# Reading an interface: a minibinder against a Catenulispora acetyltransferase

A tyrosine on a strand near the target's N-terminus sits at the heart of this site, with a histidine, two acidic residues and a helix close by. The target is a GCN5-related N-acetyltransferase from Catenulispora, and the binder has 78 residues.

Target sequence: MGKVSYRYAHIEDLDAPTIYALLRLRQEVFIVEWGSSHLDIDGRDTEPSSVHLWAERDGDVLAAVRVVQESDDTLRIERLATRFGARGRGIAGRLLDYAVKMAGERRLLIDVPTALEPWAERFGFARAGDPFIAEGVQQVTMTH

Starting binder: EIKYEEAVPLVFDPDFREAVREMVKGEEEVEIGNFSIRKLREENGVEFYLVEYIDDDGEEREVYVAVKNNSYILEDDD

Predicted structure:
Amino acid sequence: MGKVSYRYAHIEDLDAPTIYALLRLRQEVFIVEWGSSHLDIDGRDTEPSSVHLWAERDGDVLAAVRVVQESDDTLRIERLATRFGARGRGIAGRLLDYAVKMAGERRLLIDVPTALEPWAERFGFARAGDPFIAEGVQQVTMTH
Amino acid sequence: EIKYEEAVPLVFDPDFREAVREMVKGEEEVEIGNFSIRKLREENGVEFYLVEYIDDDGEEREVYVAVKNNSYILEDDD
């Protein structure tokens, strides 16, 4: 049994099988499982500054997240997805920790369901606005 | 393993990014901008680099990078 490996790369350094696997995982989680009707592949995956960060085991992607540039001094975490069978193992939290380190002195934003706000606070995020409804789920923007 | 994590903030530096791309092409040592990168070893398809640079405070820094298939590896404790 292989260990979980954490990887990251800019979009231009990813090969087609890896990009496909990252996007397939997001489709499984957001579209198939969650039933979202919003456009998941929104053109930001291929921005030159985008960084894809993921966890894998034996060549299988278990979790993925996208870090995109919001402005010169602000990054945003988006599209955090964990495969159903890989949840409860701290993998998403490790991805969040790495994204925080990646941001350095820059501000880092994430929108989370309000039910997950206490979880995000454990990684140093704080509420940055009033809750709002998106895709039928109450969410809140948090900042690091 | 914590050493590879120390390089993570450099990912958005254009000179660092370019230097690593040259190393991946097979260079033994690259100097671009503020960065000097040297290949330490290669093991099981993973290339290990030493990255030396001078930070904004003027202090010399050393960080380690591991690359496989053009992507960075954050943890390397098997």
């Amino acid at each position: 049994m292989g260990k979980v490996s954490y990887r990251y790369a800019h979009i231009e350094d990813l090969d087609a099988p890896t990009i496909y696997a990252l996007l397939r995982l997001r489709q499984e989680v957001f579209i198939v499982e969650w039933g979202s009707s919003h456009l998941d592949i929104d053109g930001r995956d291929t921005e030159p500054s985008s960084v894809h960060l993921w966890a894998e085991r034996d060549g299988d992607v278990l979790a993925a997240v996208r870090v995109v540039q919001e402005s010169d001094d602000t990054l945003r975490i988006e599209r955090l997805a964990t495969r159903f069978g890989a949840r409860g193992r701290g993998i998403a939290g490790r991805l969040l920790d790495y994204a925080v380190k990646m941001a350095g002195e820059r501000r880092l934003l994430i929108d989370v369901p309000t039910a997950l706000e206490p979880w995000a606070e454990r990684f140093g995020f704080a509420r940055a606005g009033d809750p709002f409804i998106a895709e039928g789920v109450q969410q809140v923007t948090m900042t690091h | 393993e914590i050493k590879y994590e120390e390089a993570v903030p450099l990912v958005f530096d254009p000179d660092f990014r370019e230097a690593v791309r040259e190393m991946v092409k097979g260079e033994e040592e690259v100097e671009i901008g503020n960065f000097s990168i040297r290949k330490l070893r290669e093991e099981n398809g993973v290339e290990f680099y030493l990255v030396e640079y001078i930070d904004d405070d003027g202090e010399e820094r050393e960080v380690y990078v591991a690359v496989k298939n053009n992507s960075y590896i954050l943890e390397d404790d098997d």

Every structure and binding effect described here is a computed prediction, not a measurement.

The tyrosine is the target's Y8. At the start, the binder's first helix lies against it and the target's H10, K101 and M102. The second helix faces the target's E12 and D13, while the fifth strand and the loop after it run alongside the target's Y6 to Y8. Each design swaps binder residues in the parent sequence, meaning the best one so far.

## 1. A7G

What is the predicted verdict on A7G: a help, a hindrance, or neither for binding?

A hindrance. Binder position 7, in the first helix, only grazes the target's Y8 with either residue, so contacts do not explain the result. Glycine's flexibility may weaken the helix. Alanine stays.

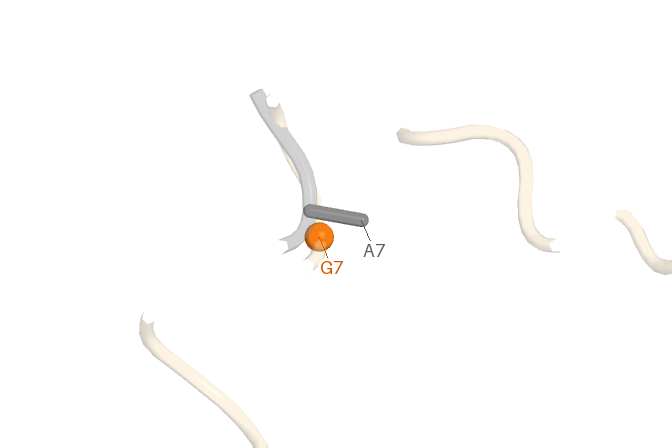
A7G, with no target residue near enough to draw; close-ups show the old side chain in gray, the new one in orange and target residues in blue. Each close-up shows one of several predicted models, with close polar atoms joined by dashes; some don't hold up in repeat predictions, and the text doesn't count them.

## 2. F12W

Does F12W make the modelled binder–target association less stable?

No, it becomes far more stable. In the first helix, phenylalanine rests against the target's H10, V51, L75, M102 and R106. Tryptophan gives up H10, reaches V67 and hydrogen-bonds to the backbone of M102. The larger ring probably fills this mostly hydrophobic pocket better, with its NH adding a polar anchor. Although a few contacts elsewhere lapse, this design becomes the parent sequence.

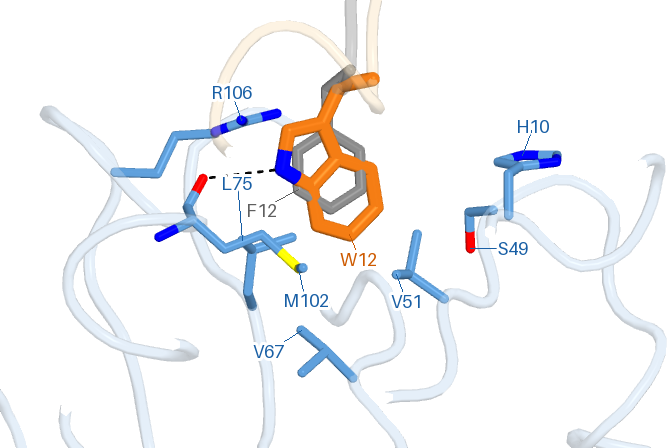
F12W among the target's H10, V51, V67, L75, M102 and R106.

## 3. A7R + R17N + L74M

How does A7R + R17N + L74M stack up against the parent sequence on predicted binding?

Far behind it, with no reliable placement on the target. In the parent sequence, the binder's A7 brushes the target's Y8, R17 forms a salt bridge with the target's E12, and L74 lies against the target's Y6, Y8 and Y98. No single swap can be blamed, and all three are dropped.

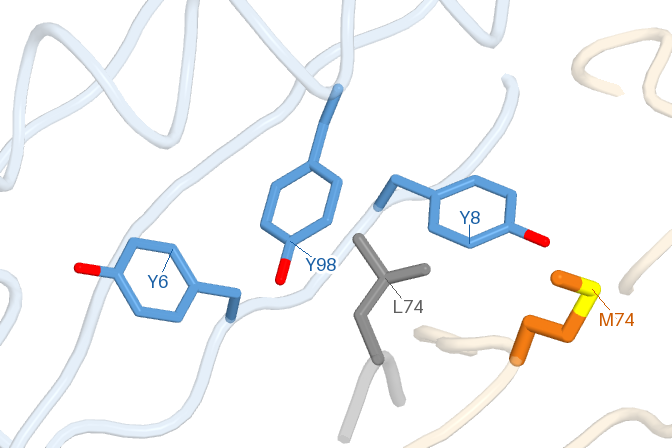
L74M beside the target's Y6, Y8 and Y98, with the variant overlaid on the earlier pose.

## 4. D76Q

Is D76Q expected to be deleterious to binding?

No, it is neutral. Aspartate in the binder's tail forms a salt bridge with the target's R94, whereas glutamine finds no lasting partner. A charge pair on a flexible, exposed tail may be worth little. The parent sequence stands.

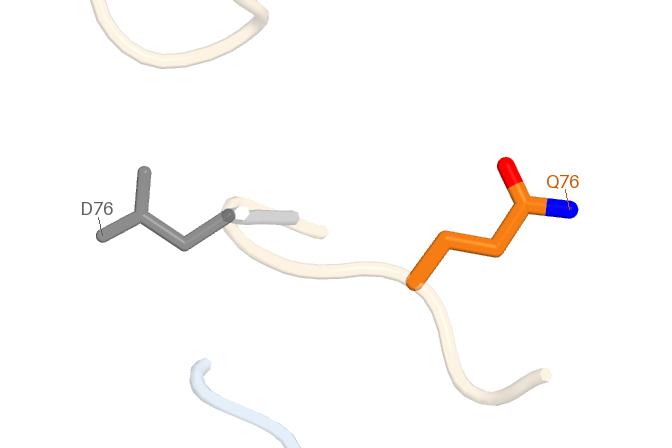
D76Q, with the old binder overlaid on the new pose and no target residue near enough to draw.

## 5. S71Y

How would you describe the predicted impact of S71Y on binding?

Negative, most likely. Serine, on the fifth strand, hydrogen-bonds to the target's R7 and touches W54. Tyrosine reaches further, to the target's A9, L14, D15 and T18, and makes new hydrogen bonds, while the binder's V11 loses the target's H10. More contacts need not mean a better fit, and the bulky ring may displace its neighbours. Serine stays.

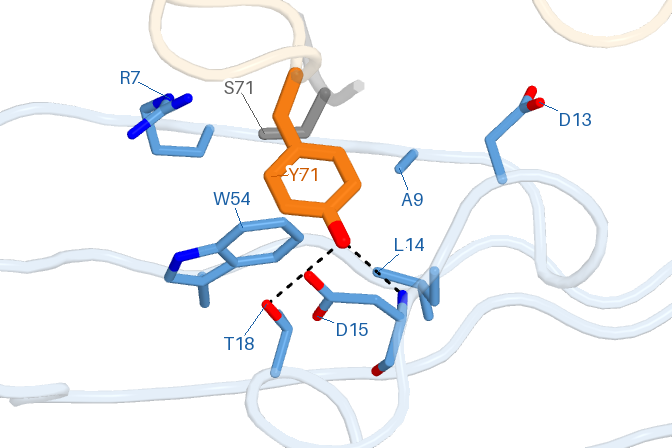
S71Y near the target's R7, A9, L14, D15, T18 and W54.

## 6. S71E

Does S71E compromise predicted recognition of the target?

Yes, recognition suffers. Glutamate turns serine's hydrogen bond with the target's R7 into a salt bridge and adds a hydrogen bond to T18, but it also approaches the negative D15. Repulsion there, together with lost contacts from the binder's V11, R17 and K68, may outweigh the gain. The swap is discarded.

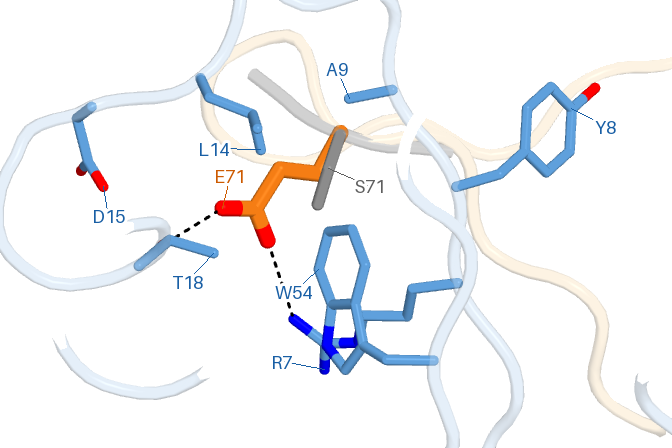
S71E near the target's R7, D15, T18 and W54.

## 7. A7G

Now that the binder carries W12, is A7G predicted to help, hinder, or do neither?

It hinders, and by a wide margin. Position 7 again only skims the target's Y8, and the binder's R17 stops packing against the target's E12. Those changes hardly explain so large a drop, but a less stable first helix could. Alanine is kept.

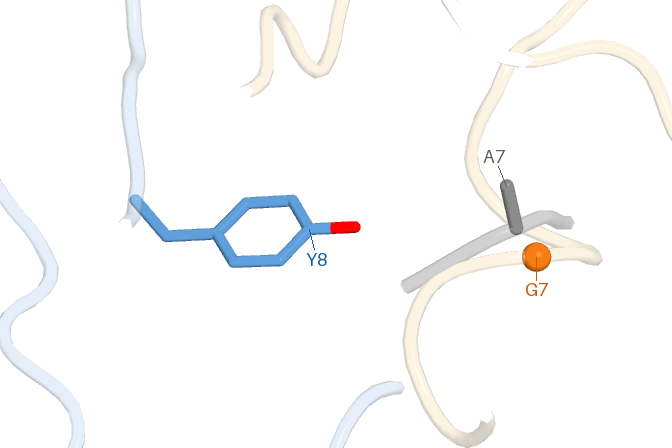
A7G beside the target's Y8.

## 8. W12F + N70L + L74F

Does W12F + N70L + L74F make the computed association less stable?

Yes, far less, and no dependable pose emerges. The swaps remove the binder's tryptophan from its pocket, alter a loop residue that skims the target's A9 and D13, and enlarge the leucine facing the target's tyrosines. Design 2 makes the loss of tryptophan a suspect, but this design cannot apportion blame. None is carried forward.

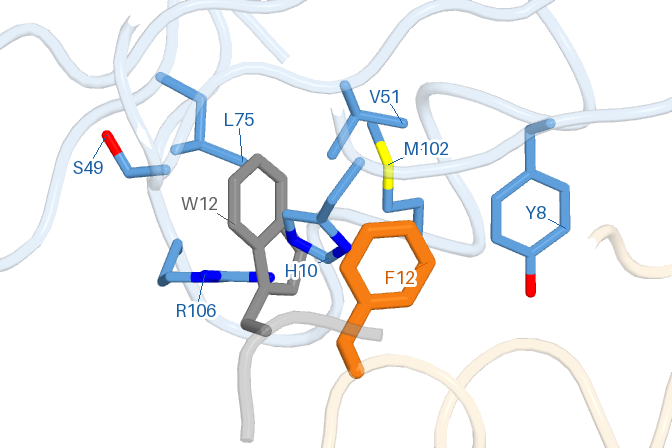
W12F among the target's H10, V51, L75, M102 and R106.

## 9. L74F

How does L74F alone compare with the parent sequence on modelled binding?

It falls behind. Both residues, in the loop after the fifth strand, pair backbone to backbone with the target's Y6 and touch Y6, Y8 and Y98. Phenylalanine adds the target's R7, L53 and M102, yet a rigid ring may be too bulky for this gap. Leucine stays.

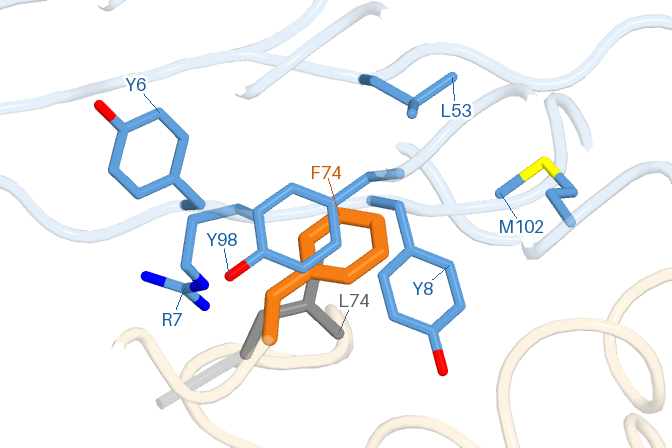
L74F among the target's Y6, R7, Y8, L53, Y98 and M102.

## 10. W12E

Is W12E predicted to be deleterious to binding?

Yes, severely, and the binder has no trustworthy position on the target. Glutamate cannot reproduce tryptophan's packing against the target's V51, V67, L75 and M102. Burying a charge there is probably costly, even with R106 nearby. Tryptophan remains.

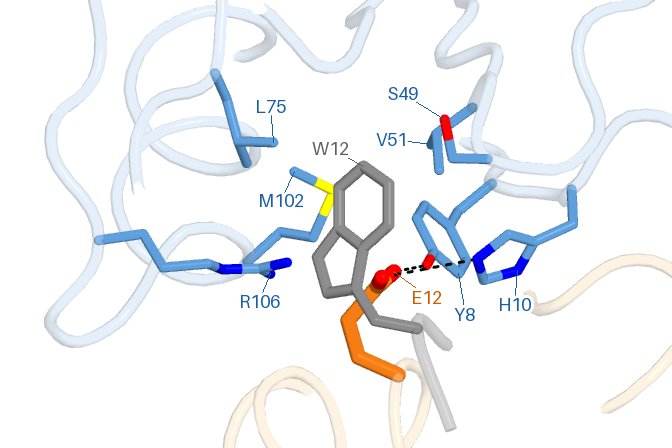
W12E among the target's H10, V51, L75, M102 and R106.

## 11. S71V

What impact is S71V expected to have on binding?

A positive one, most likely. Valine trades serine's hydrogen bond to the target's R7 for packing against it, and keeps W54. The binder's K68 and Y72 lose hydrogen bonds to that arginine too, while its N70 meets the target's D13 and its D77 pairs with R94. Valine suits strands, and with tyrosine and glutamate both faring worse, this spot seems to prefer a compact nonpolar group. This is the new parent sequence.

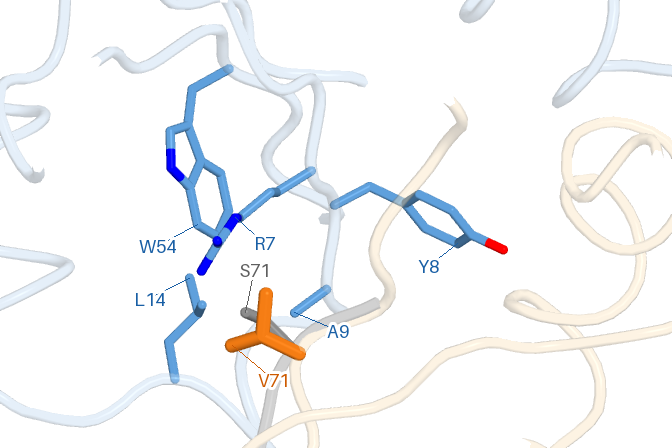
S71V near the target's R7, A9, L14 and W54.

## 12. I2P + V8L + R17V

Does I2P + V8L + R17V compromise recognition of the target in the model?

No, recognition improves. Binder position 2 has no lasting target contact either way. Leucine at 8, in the first helix, keeps valine's contacts with the target's Y8, K101 and M102 and adds Y98. Valine at 17, in the second helix, still touches the target's H10 but forfeits the salt bridge with E12. Fuller hydrophobic packing is a plausible cause, though no swap is tested alone. All three join the parent sequence.

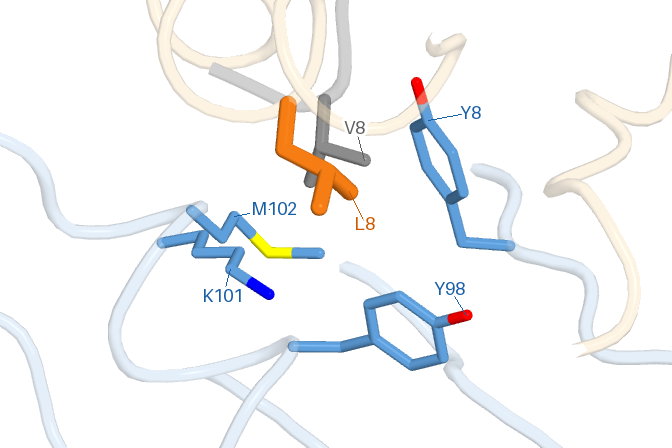
V8L among the target's Y8, Y98, K101 and M102.

## 13. N70K

Would you call N70K a help, a hindrance, or neither for predicted binding?

Neither, really. Both residues touch the target's D13 from a binder loop. Lysine offers an opposite charge but forms no salt bridge, perhaps because it stays mobile in the solvent. Asparagine is retained.

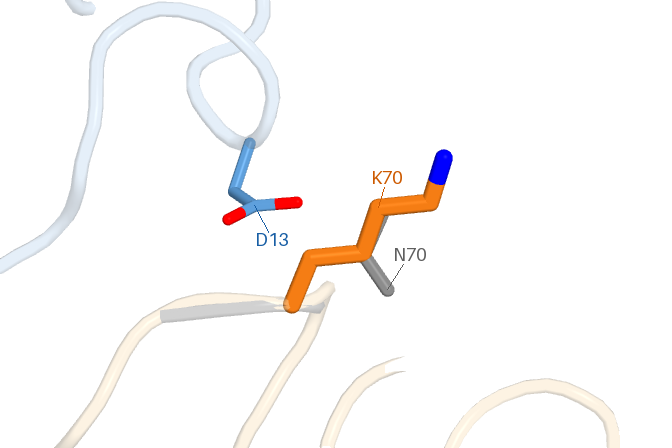
N70K beside the target's D13.

## 14. L8P

Does L8P make the predicted association less stable?

Yes, much less. The binder's leucine nestles among the target's Y8, Y98, K101 and M102, whereas proline holds no steady contact. The pose shifts, with the binder's E5 losing K101 and its V11 losing M102. Proline lacks a backbone NH and probably distorts the helix. Leucine stays.

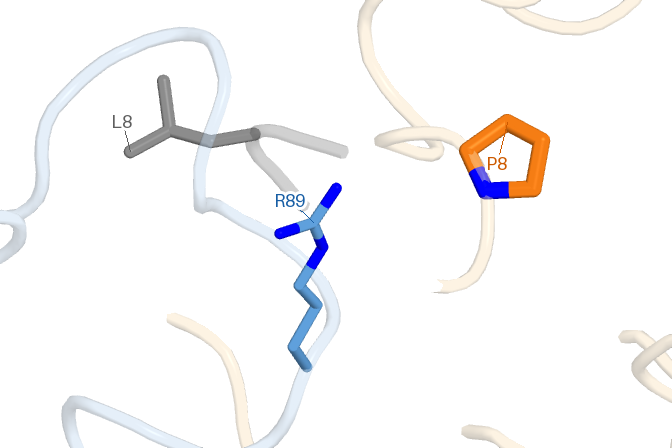
L8P near the target's R89, with the old binder overlaid on the new pose.

## 15. Y72V

Where does Y72V stand against the parent sequence on computed binding?

Behind it. On the fifth strand, both residues touch the target's Y8 and pair with its backbone. Elsewhere, the binder's E75 gains a hydrogen bond to the target's Y98, but its V11 loses H10 and V51. The tyrosine ring may help hold the first helix in place. The swap is not kept.

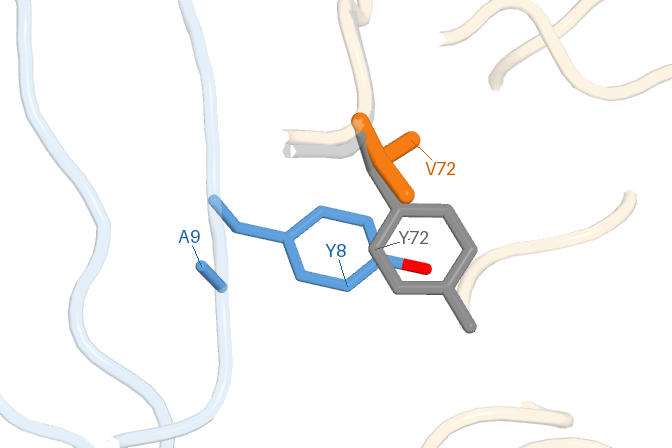
Y72V beside the target's Y8 and A9.

## 16. L74I

Is L74I deleterious to modelled binding?

No, it is neutral. Isoleucine preserves leucine's backbone pairing with the target's Y6 and its packing against Y6, Y8 and Y98. Taken with design 9, this suggests that a medium aliphatic side chain suits the gap, whichever way it branches. The parent sequence is unchanged.

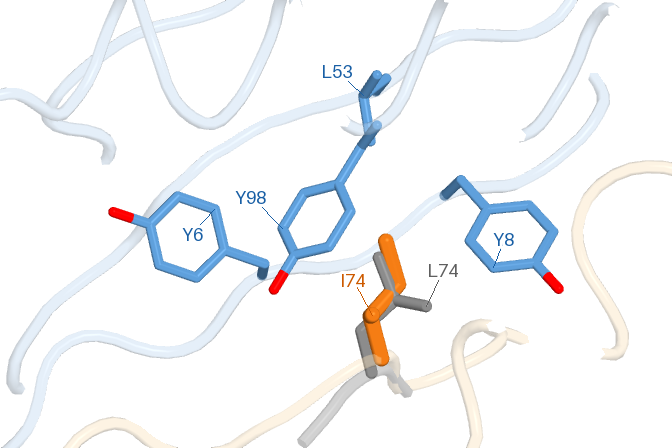
L74I among the target's Y6, Y8, L53 and Y98.

## 17. V17E + R21F + I73R

How would you describe the computed impact of V17E + R21F + I73R on binding?

Strongly negative, most likely, with no credible pose. In the parent sequence, the binder's V17 touches the target's H10, R21 forms salt bridges with the target's E12 and D13, and I73 grazes the target's Y6 and R7. Removing a positive charge and adding a negative one near that acidic pair could be responsible, but the swaps are not separated. All are dropped.

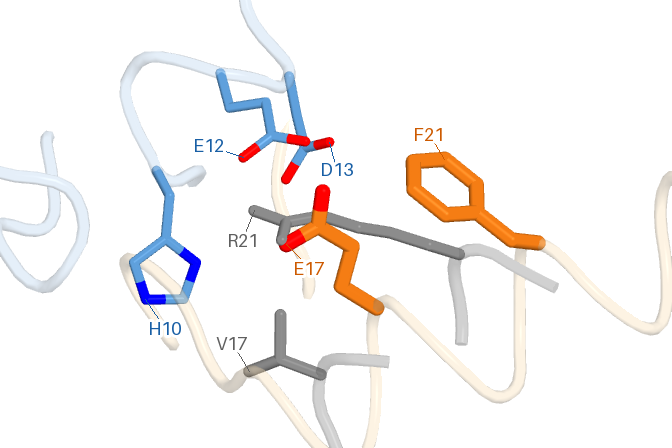
R21F and V17E near the target's H10, E12 and D13, with the variant overlaid on the earlier pose.

## 18. E5M

Is E5M predicted to compromise recognition of the target?

No, recognition is essentially unaffected. Glutamate in the first helix touches the target's Y98 and forms a salt bridge with K101, while methionine keeps only Y98. That charge pair appears dispensable. The parent sequence stands.

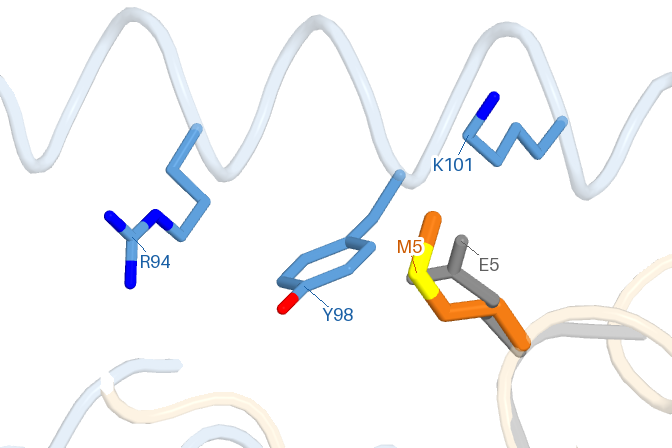
E5M near the target's R94, Y98 and K101.

## What the target wants

The best overall is design 12, which carries I2P + V8L + F12W + R17V + S71V. It has a confidently modelled interface and is predicted to bind far better than the starting binder.

Final binder: EPKYEEALPLVWDPDFVEAVREMVKGEEEVEIGNFSIRKLREENGVEFYLVEYIDDDGEEREVYVAVKNNVYILEDDD

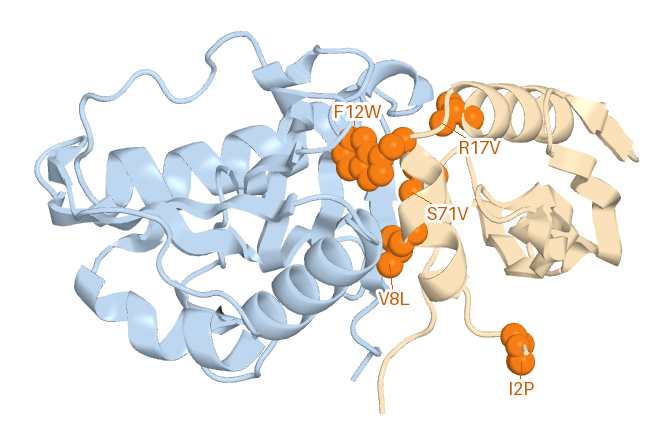
The final complex, with the target pale blue, the binder pale orange and side chains that differ from the start as orange spheres.

The predictions favor tryptophan at binder position 12, filling the pocket around the target's V51, V67, L75 and M102 and hydrogen-bonding to the M102 backbone. On the same helix, the binder's L8 and V11 cover the target's Y8 and M102, though leucine's advantage is seen only alongside other swaps.

Along the target's strand, they favor compact valine at binder position 71, tyrosine at 72, and leucine or isoleucine at 74, with the last two positions pairing backbone to backbone. The binder's R21 complements the target's E12 and D13, but is never tested alone. Charge changes at binder positions 5, 70 and 76 make little predicted difference.

The predictions argue against glycine at binder position 7, proline at 8, glutamate at 12 or 71, valine at 72, and aromatic bulk at 71 or 74, even when that bulk touches more of the target.